User: Which surface of Marinomonas ribosomal protein bL25 does this antibody Fv cover?

Target: MSLSINAVARTQEGKGASRRLRNEGLVPAVIYGGETAPVSISFKDNELLKAVGTPGFLTGLVEVTVEGKTEQVLVKALQRHPSTGAVMHMDLQRAQADKAITTRVPLSFINAAQSEGVSKQGGRLTVESKLAEVRCLPANLPEVLTVDVIKGQLDQIFHLSDVILPEGVELVSLLKGEDHDQPIARIGKSKR

Starting Fv: VH: QVQLVQSGAEVKKPGASVKLSCKASGYTFTKYYINWVRQAPGKGLEWIARINPNSGKTYYNEKFKGRATLTADKSTSTAYMQLSSLRSEDTAVYFCARDTYYYDSSGWSEYFDYWGQGTTVTVSS VL: DIVMTQSPSSLSASVGDRVTITCKASQDISSYVAWYQQKPGKAPKALIYAASSLQSGVPDRFTGSGSGTDFTLTISSLQPEDFADYFCQQSYDTPYTFGGGTKVEIK

Structure prediction before any mutation:
């Protein structure tokens, strides 16, 4: 299920232009990547606020319509005002249906409380990586990747190779070989 | 003060082997991978292989698999590359370089931050 | 293998000029790009890593940008010591591959 939002093209860029847009209730953004040049756009603040609150908008594919033309994109970066939380700027990367994309996907570690390492051996799960970088076609992009730590023991280290991968999804680090199987979590002694 | 100091120039005949050394200093040798890269005269750079000096595990560019052998000696902080069955097209400057892989957990910062001075290998009949 | 297409292959510029060198990857490589400077008879020296991060000790007239497939190295005001060859490198997938290089000549 793809989410959609309308945007308006803009020709003016830079710090001053961005402030003027935000004063008019618009949020500046850039669409980049693929085979075409970057395009500067803006979103209506109220429409963007609603979209950002929608599950899957920040982590999945989004359809952005600019002057009647629709592009599939991923949210790659988002700047927020530190005190209000308002979105100040967004970076969007183009996704083409027949070309692989690279993006970061959240990791979900499940069953830690039921593991022997945590429940019986006085351990605590420490998550060292909250995201994993994946390569896949846009249609195969998962919202989350799961690591099942039910069999975890005290002092066990979990690695990228322990991530449960859906069909068509690869971990980018592992493309470089088994020696790039980075640690992502461990069950270590609780600090009291 | 990180330094990678390589062995001297070599002149070889086709079919011979060469073993190059790369002595590291100024850092903990076993914490960083060592890569080998060559540059033929007037040409670009070509990655050959890498080694984890702690475990001895290696990964080779398929183009060099079977001819290149990487080793490391932890006690002397020295990495070695042996290249066998030399041909005239192996004439190049061979560099060792330190890899930042385990230094930066981001993964994006993997690059070669320090390079040896290079060793010229000339293969001629 | 990921092909890094670097352009131009050479350029001539005057001291103080802004110089732009580009690399295009044959596939999406995120930000796994480094840029190196190599002077004649010397080993390469790292300038930029992670597409846009400046290596310690490198002057801030060097900037890198890009993500995905298109990457740029810019020298904002060319200095006499910037005469060199410049290479991009991808570290997304093995074999690691380099751009063909750009020779920068000072007029």
């Amino acid at each position: 299920m793809s989410l959609s939002i309308n945007a308006v093209a803009r020709t003016q860029e830079g710090k001053g232009a961005s402030r003027r847009l935000r004063n008019e209730g618009l949020v500046p953004a850039v669409i980049y990547g693929g085979e075409t040049a970057p395009v500067s756009i803006s979103f209506k603040d109220n429409e963007l606020l609603k979209a950002v609150g929608t599950p899957g908008f920040l982590t999945g594919l989004v359809e952005v319509t600019v002057e009647g033309k629709t592009e599939q994109v991923l949210v790659k970066a988002l700047q927020r005002h530190p005190s209000t939380g308002a979105v100040m700027h967004m970076d969007l990367q183009r996704a083409q249906a027949d070309k692989a994309i690279t993006t970061r996907v959240p990791l979900s570690f499940i069953n830690a409380a039921q593991s022997e390492g945590v429940s019986k051996q006085g351990g605590r799960l420490t998550v060292e990586s909250k995201l994993a970088e994946v390569r896949c076609l846009p249609a195969n992009l998962p919202e989350v990747l799961t690591v099942d730590v039910i069999k975890g023991q005290l002092d066990q280290i979990f690695h990228l190779s322990d991530v449960i991968l859906p069909e068509g999804v690869e971990l980018v680090s592992l493309l470089k070989g088994e020696d790039h199987d980075q640690p992502i979590a461990r069950i270590g002694k609780s600090k009291r | 003060q990180v330094q990678l100091v390589q062995s001297g120039a070599e002149v070889k005949k086709p079919g011979a082997s060469v073993k190059l050394s790369c002595k590291a200093s100024g850092y903990t040798f076993t914490k960083y991978y060592i890569n080998w890269v060559r540059q033929a005269p007037g040409k670009g750079l070509e990655w050959i292989a890498r080694i984890n000096p702690n475990s001895g595990k290696t990964y080779y560019n398929e183009k060099f698999k079977g001819r290149a052998t990487l080793t490391a000696d932890k006690s002397t902080s020295t990495a070695y590359m042996q290249l066998s069955s030399l041909r005239s097209e192996d004439t190049a400057v061979y560099f060792c370089a330190r890899d930042t892989y385990y230094y930066d957990s981001s993964g994006w910062s993997e690059y070669f931050d320090y390079w040896g001075q290079g060793t010229t290998v000339t293969v001629s009949s | 293998d990921i092909v890094m297409t670097q352009s131009p292959s050479s350029l001539s510029a005057s001291v103080g000029d802004r110089v732009t060198i580009t690399c295009k990857a044959s596939q999406d490589i995120s930000s796994y790009v480094a840029w190196y400077q190599q002077k004649p008879g010397k080993a390469p020296k790292a300038l930029i890593y992670a597409a846009s991060s400046l290596q310690s000790g490198v002057p801030d007239r060097f900037t890198g940008s890009g993500s995905g497939t298109d990457f740029t190295l810019t020298i904002s005001s060319l200095q006499p010591e910037d005469f060199a060859d410049y290479f991009c490198q991808q570290s997304y997938d093995t074999p690691y591959t380099f751009g063909g290089g750009t020779k920068v000549e000072i007029k």

Model: VL lies across several strands and a short helix, while VH meets that helix and the following loop. All structures and outcomes here are computed predictions, not measurements. Numbering is sequential along each chain; binder residues carry VH or VL, and the others are the target's.

User: What happens with VH p.Tyr101Lys and VL p.Asp28Ser?

Model: This candidate is predicted to bind far more weakly. Originally, VH Tyr101 rests against His180, and VL Asp28 hydrogen-bonds to Gln93 and the Thr102 backbone. The mutant cannot be placed reliably, and either mutation could be responsible.

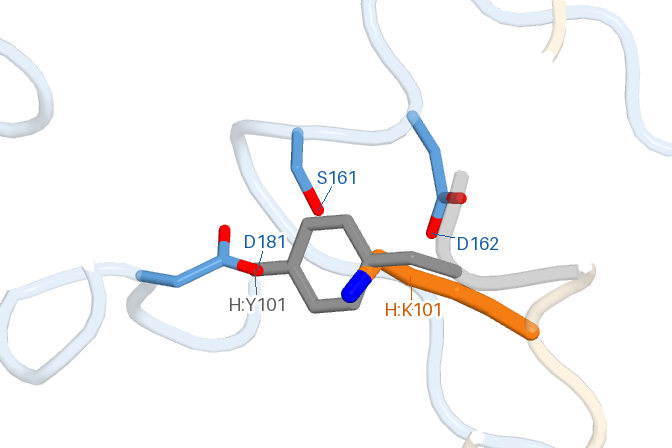
VH p.Tyr101Lys near Ser161, Asp162 and Asp181, with the old binder overlaid on the new pose, old side chain gray, new orange and target blue. The close-ups each come from a single predicted structure, whose polar contacts are dashed; the text goes by what most predictions agree on, which may be fewer bonds.

User: What about VH p.Trp108Ile and p.Glu110Asn with VL p.Thr94Trp and p.Tyr96His?

Model: The predicted effect is strongly negative. In the starting design, VH Trp108 contacts Arg104, VH Glu110 forms a salt bridge with Lys176, and VL Tyr96 and, marginally, VL Thr94 touch that lysine. Removing its charge partner may hurt, but four mutations and no dependable pose leave the cause open.

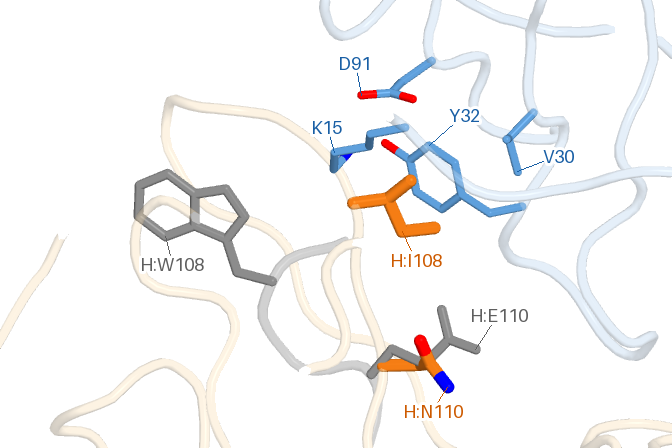
VH p.Trp108Ile and p.Glu110Asn, overlaid on the new pose near Lys15, Val30, Tyr32 and Asp91.

User: And VH p.Ser106Gly, p.Gly107Leu, p.Trp108Tyr and p.Ser109Pro?

Model: Together they are predicted to strengthen binding, making this the incumbent, the design that subsequent mutations build on. The VH Gly106 backbone hydrogen-bonds to Gln182, which VH Leu107 grazes, and VH Tyr59 gains contact with Asp179. The Arg104 contacts disappear. Flexible glycine and rigid proline may redirect CDR-H3, though neither is tested alone.

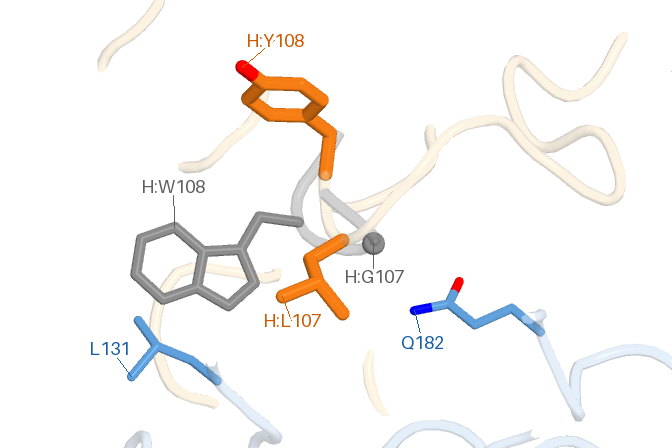
VH p.Trp108Tyr and p.Gly107Leu, overlaid on the new pose near Leu131 and Gln182.

User: How do VH p.Ser55Arg and p.Pro109Asp fare?

Model: They are predicted to be harmless, and the incumbent stays. Neither position holds a target contact before or after. Elsewhere, VH Tyr103 reaches Gln182 and VL Gln27 bonds to Arg135, without net benefit.

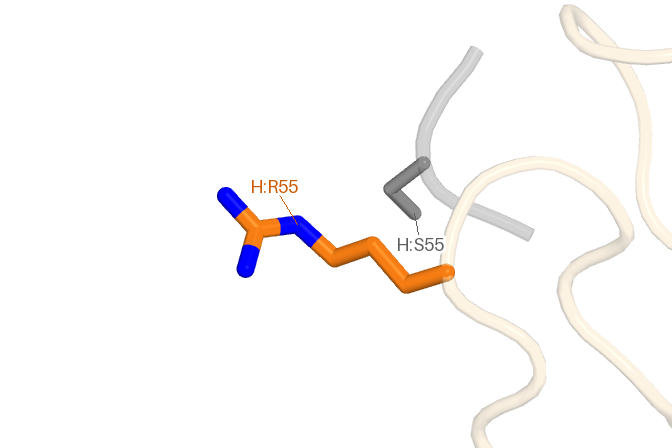
VH p.Ser55Arg, with no target residue close enough to draw.

User: What of VH p.Gly106Gln with VL p.Asp28Ser?

Model: The modelled interaction gets much weaker. The replaced residues bonded to Gln182, Gln93 and Thr102, and no trustworthy pose emerges without them. Both candidates containing VL Ser28 fare badly, suggesting that the longer, charged aspartate matters, although each carries a second mutation.

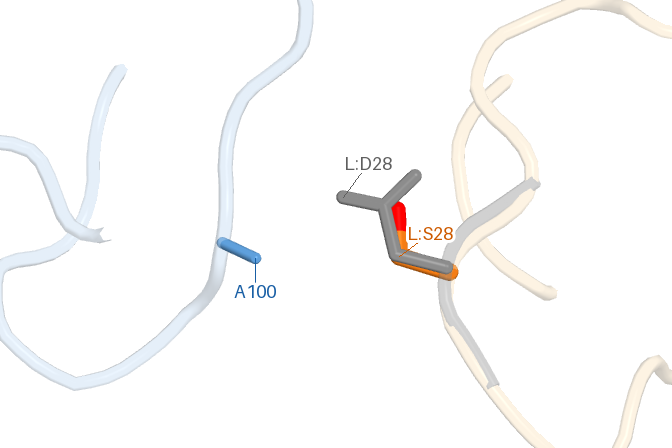
VL p.Asp28Ser, overlaid on the new pose near Ala100.

User: And VH p.Pro109Asp with VL p.Asp93Asn?

Model: Predicted binding is about the same, so neither is kept. VH position 109 still makes no lasting contact, and VL Asn93 leans on Leu175 as the similarly shaped aspartate did.

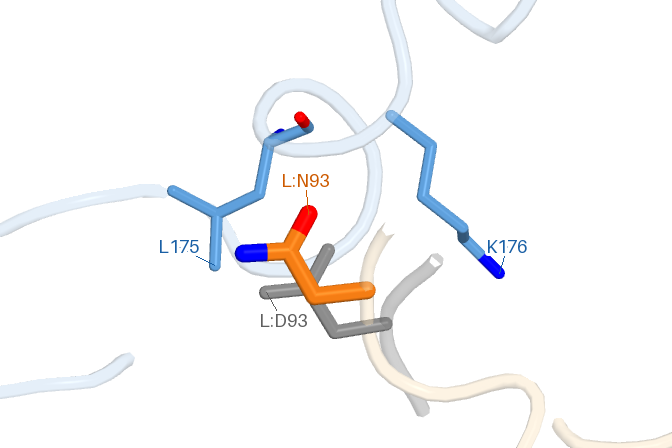
VL p.Asp93Asn beside Leu175 and Lys176.

User: What follows from VH p.Tyr102Thr, p.Gly106Ser and p.Leu107Gly?

Model: This candidate is predicted to bind more tightly and becomes the incumbent. VH positions 106 and 107 revert to their starting residues, giving up the Gln182 hydrogen bond. VH position 102 stays off the target, but neighbouring VH Tyr103 now presses against Asp181 and bonds to its backbone. The benefit may therefore come from repositioning the loop.

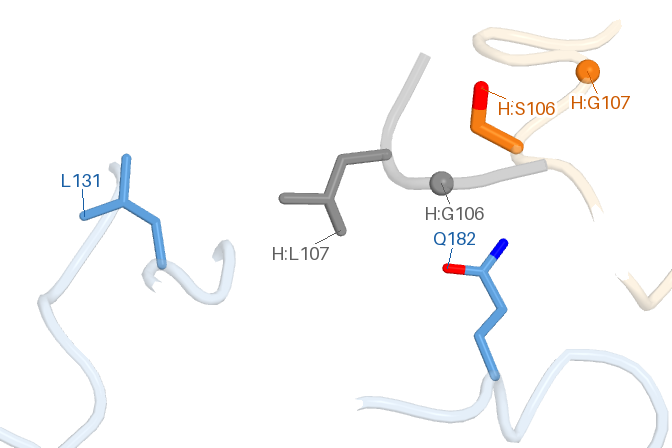
VH p.Gly106Ser and p.Leu107Gly near Leu131 and Gln182.

User: How about VH p.Tyr101Trp, p.Ser106Pro and p.Tyr108Phe with VL p.Ser31Asn and p.Asp93Glu?

Model: The set is predicted to be helpful, and all five carry forward. VH Trp101 spans His180 and Gln182, whereas tyrosine met His180 and the Asp179 backbone. VH Pro106 sits against Gln182, which serine only brushed. VL Glu93 preserves the incumbent's salt bridge with Arg135, while VH Phe108 and VL Asn31 make no steady contact. Broader packing on the target loop plausibly helps, but no single mutation can claim the gain.

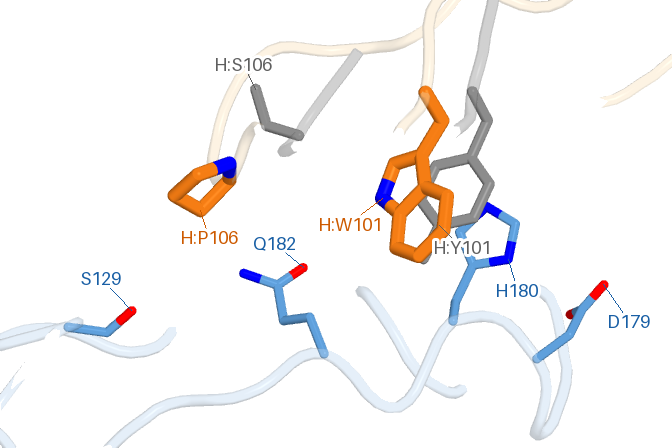
VH p.Tyr101Trp and p.Ser106Pro with Ser129, Asp179, His180 and Gln182.

User: What do VH p.Ile34Met, p.Asn35His and p.Phe108Tyr do?

Model: Their predicted effect is neutral, leaving the incumbent in place. None of these positions engages the target, before or after. VL Asp28 gains packing against Ile101 and Thr102 while VH Glu110 loses its Lys176 salt bridge, changes that may cancel.

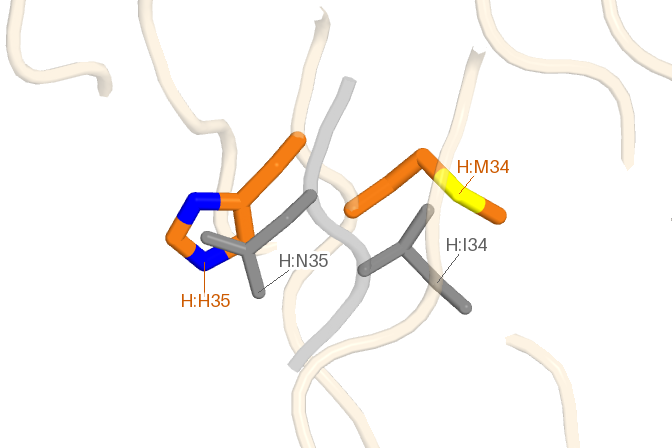
VH p.Ile34Met and p.Asn35His, with no target residue in drawing range.

User: And VH p.Pro106Asn alone?

Model: The modelled interaction hardly changes, so proline stays. Asparagine trades packing on Gln182 for glancing contacts with it, Glu128, Ser129 and Pro183. The proline ring thus seems dispensable.

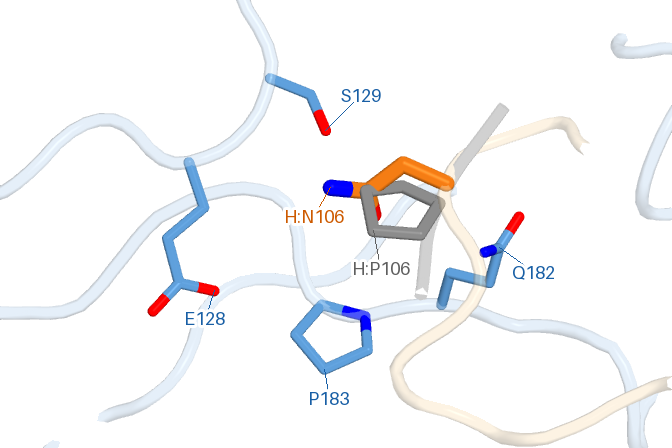
VH p.Pro106Asn among Glu128, Ser129, Gln182 and Pro183.

User: What about VH p.Phe108Tyr with VL p.Ala50Asp and p.Gln55Glu?

Model: This candidate is predicted to bind about as tightly as the incumbent and is set aside. Like the residues they replace, the tyrosine and both CDR-L2 acids find no stable target partner, which may explain the indifference.

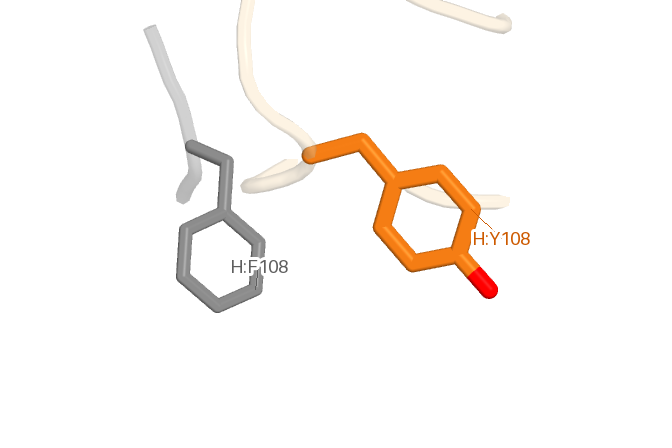
VH p.Phe108Tyr, overlaid on the new pose, with no target residue near enough to draw.

User: How does VH p.Arg50Tyr fare?

Model: It is predicted to strengthen binding slightly and joins the incumbent. In CDR-H2, tyrosine keeps arginine's hydrogen bonds to His180 and the Lys176 backbone, and adds packing against His180. The Asp179 salt bridge from this position goes, but VH Lys57 now contacts that aspartate. The ring's packing may just outweigh the losses.

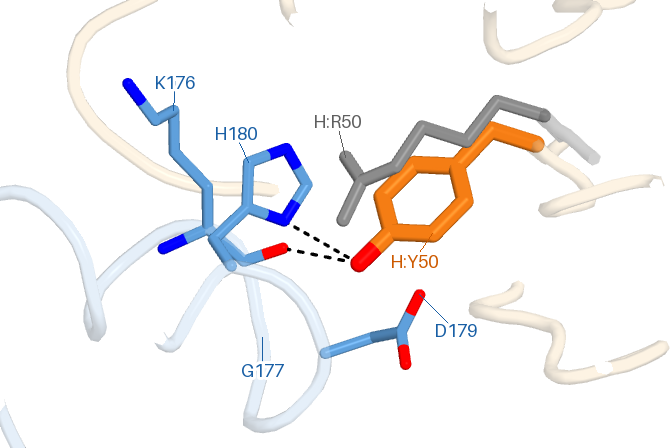
VH p.Arg50Tyr with Lys176, Gly177, Asp179 and His180.

User: And VH p.Tyr33Lys?

Model: Predicted binding holds level, and the mutation is not adopted. This CDR-H1 tyrosine hydrogen-bonds to Asp179 and lies against His180. Lysine gives up the Asp179 bonds but both touches and bonds to His180, apparently an even exchange.

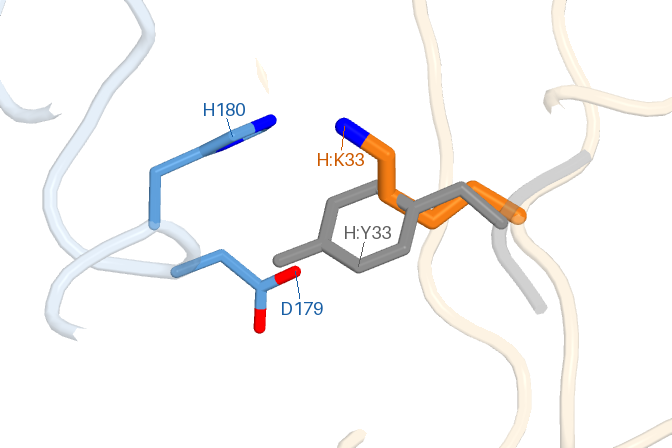
VH p.Tyr33Lys beside Asp179 and His180.

User: What happens with VH p.Trp101Gly?

Model: It is predicted to be harmless, though no improvement, so tryptophan remains. Glycine loses the packing on His180 and Gln182, but VH Thr102 now meets His180 and the VH Tyr103 backbone bonds to Gln182. Neighbours seem able to cover for the missing ring.

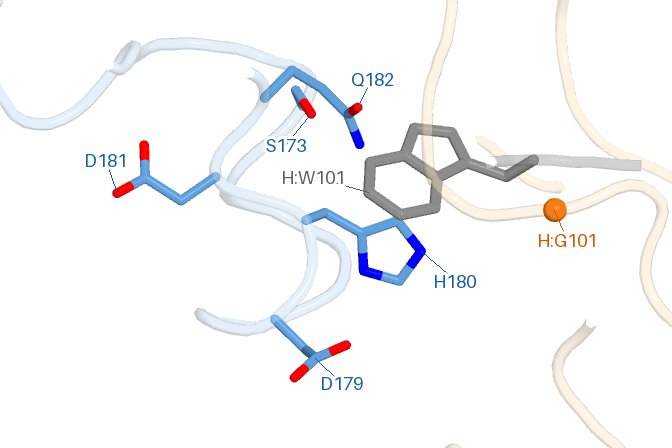
VH p.Trp101Gly near Ser173, Asp179, His180, Asp181 and Gln182.

User: Which design comes out best overall?

Model: The incumbent, which is predicted to bind far more tightly than the start and has a confidently modelled interface. It carries VH p.Arg50Tyr, p.Tyr101Trp, p.Tyr102Thr, p.Ser106Pro, p.Trp108Phe and p.Ser109Pro, plus VL p.Ser31Asn and p.Asp93Glu.

Its sequence: VH: QVQLVQSGAEVKKPGASVKLSCKASGYTFTKYYINWVRQAPGKGLEWIAYINPNSGKTYYNEKFKGRATLTADKSTSTAYMQLSSLRSEDTAVYFCARDTWTYDSPGFPEYFDYWGQGTTVTVSS VL: DIVMTQSPSSLSASVGDRVTITCKASQDISNYVAWYQQKPGKAPKALIYAASSLQSGVPDRFTGSGSGTDFTLTISSLQPEDFADYFCQQSYETPYTFGGGTKVEIK

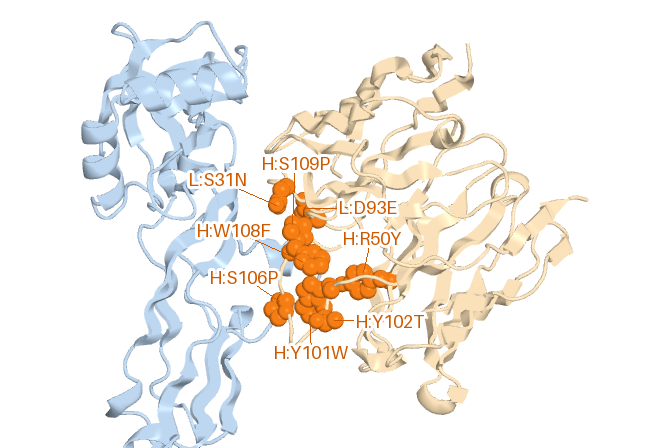
The final complex, target pale blue and binder pale orange, with side chains that differ from the start as orange spheres.

User: What does this target want from a binder?

Model: Along the strands, the predictions favor polar partners: VL Asp28 for Gln93 and Thr102, VL Ser30 for Glu133, and VL Glu93 for Arg135, although asparagine is tolerated there in an earlier design. On the helix, they favor aromatic rings, with VL Tyr32, Tyr92 and Tyr96 together covering the target's Val172, Leu175 and Lys176, while acidic VH Glu110 pairs with that lysine.

The loop from Asp179 to Pro183 suits side chains that both pack and hydrogen-bond, such as VH Tyr33, Tyr50 and Tyr103. VH positions 101 and 106 add packing but accept some very different residues.

The predictions give no reason to add charges away from the interface. They argue against shortening VL Asp28 or replacing several partners of Lys176 at once, though both warnings rest on combined mutations.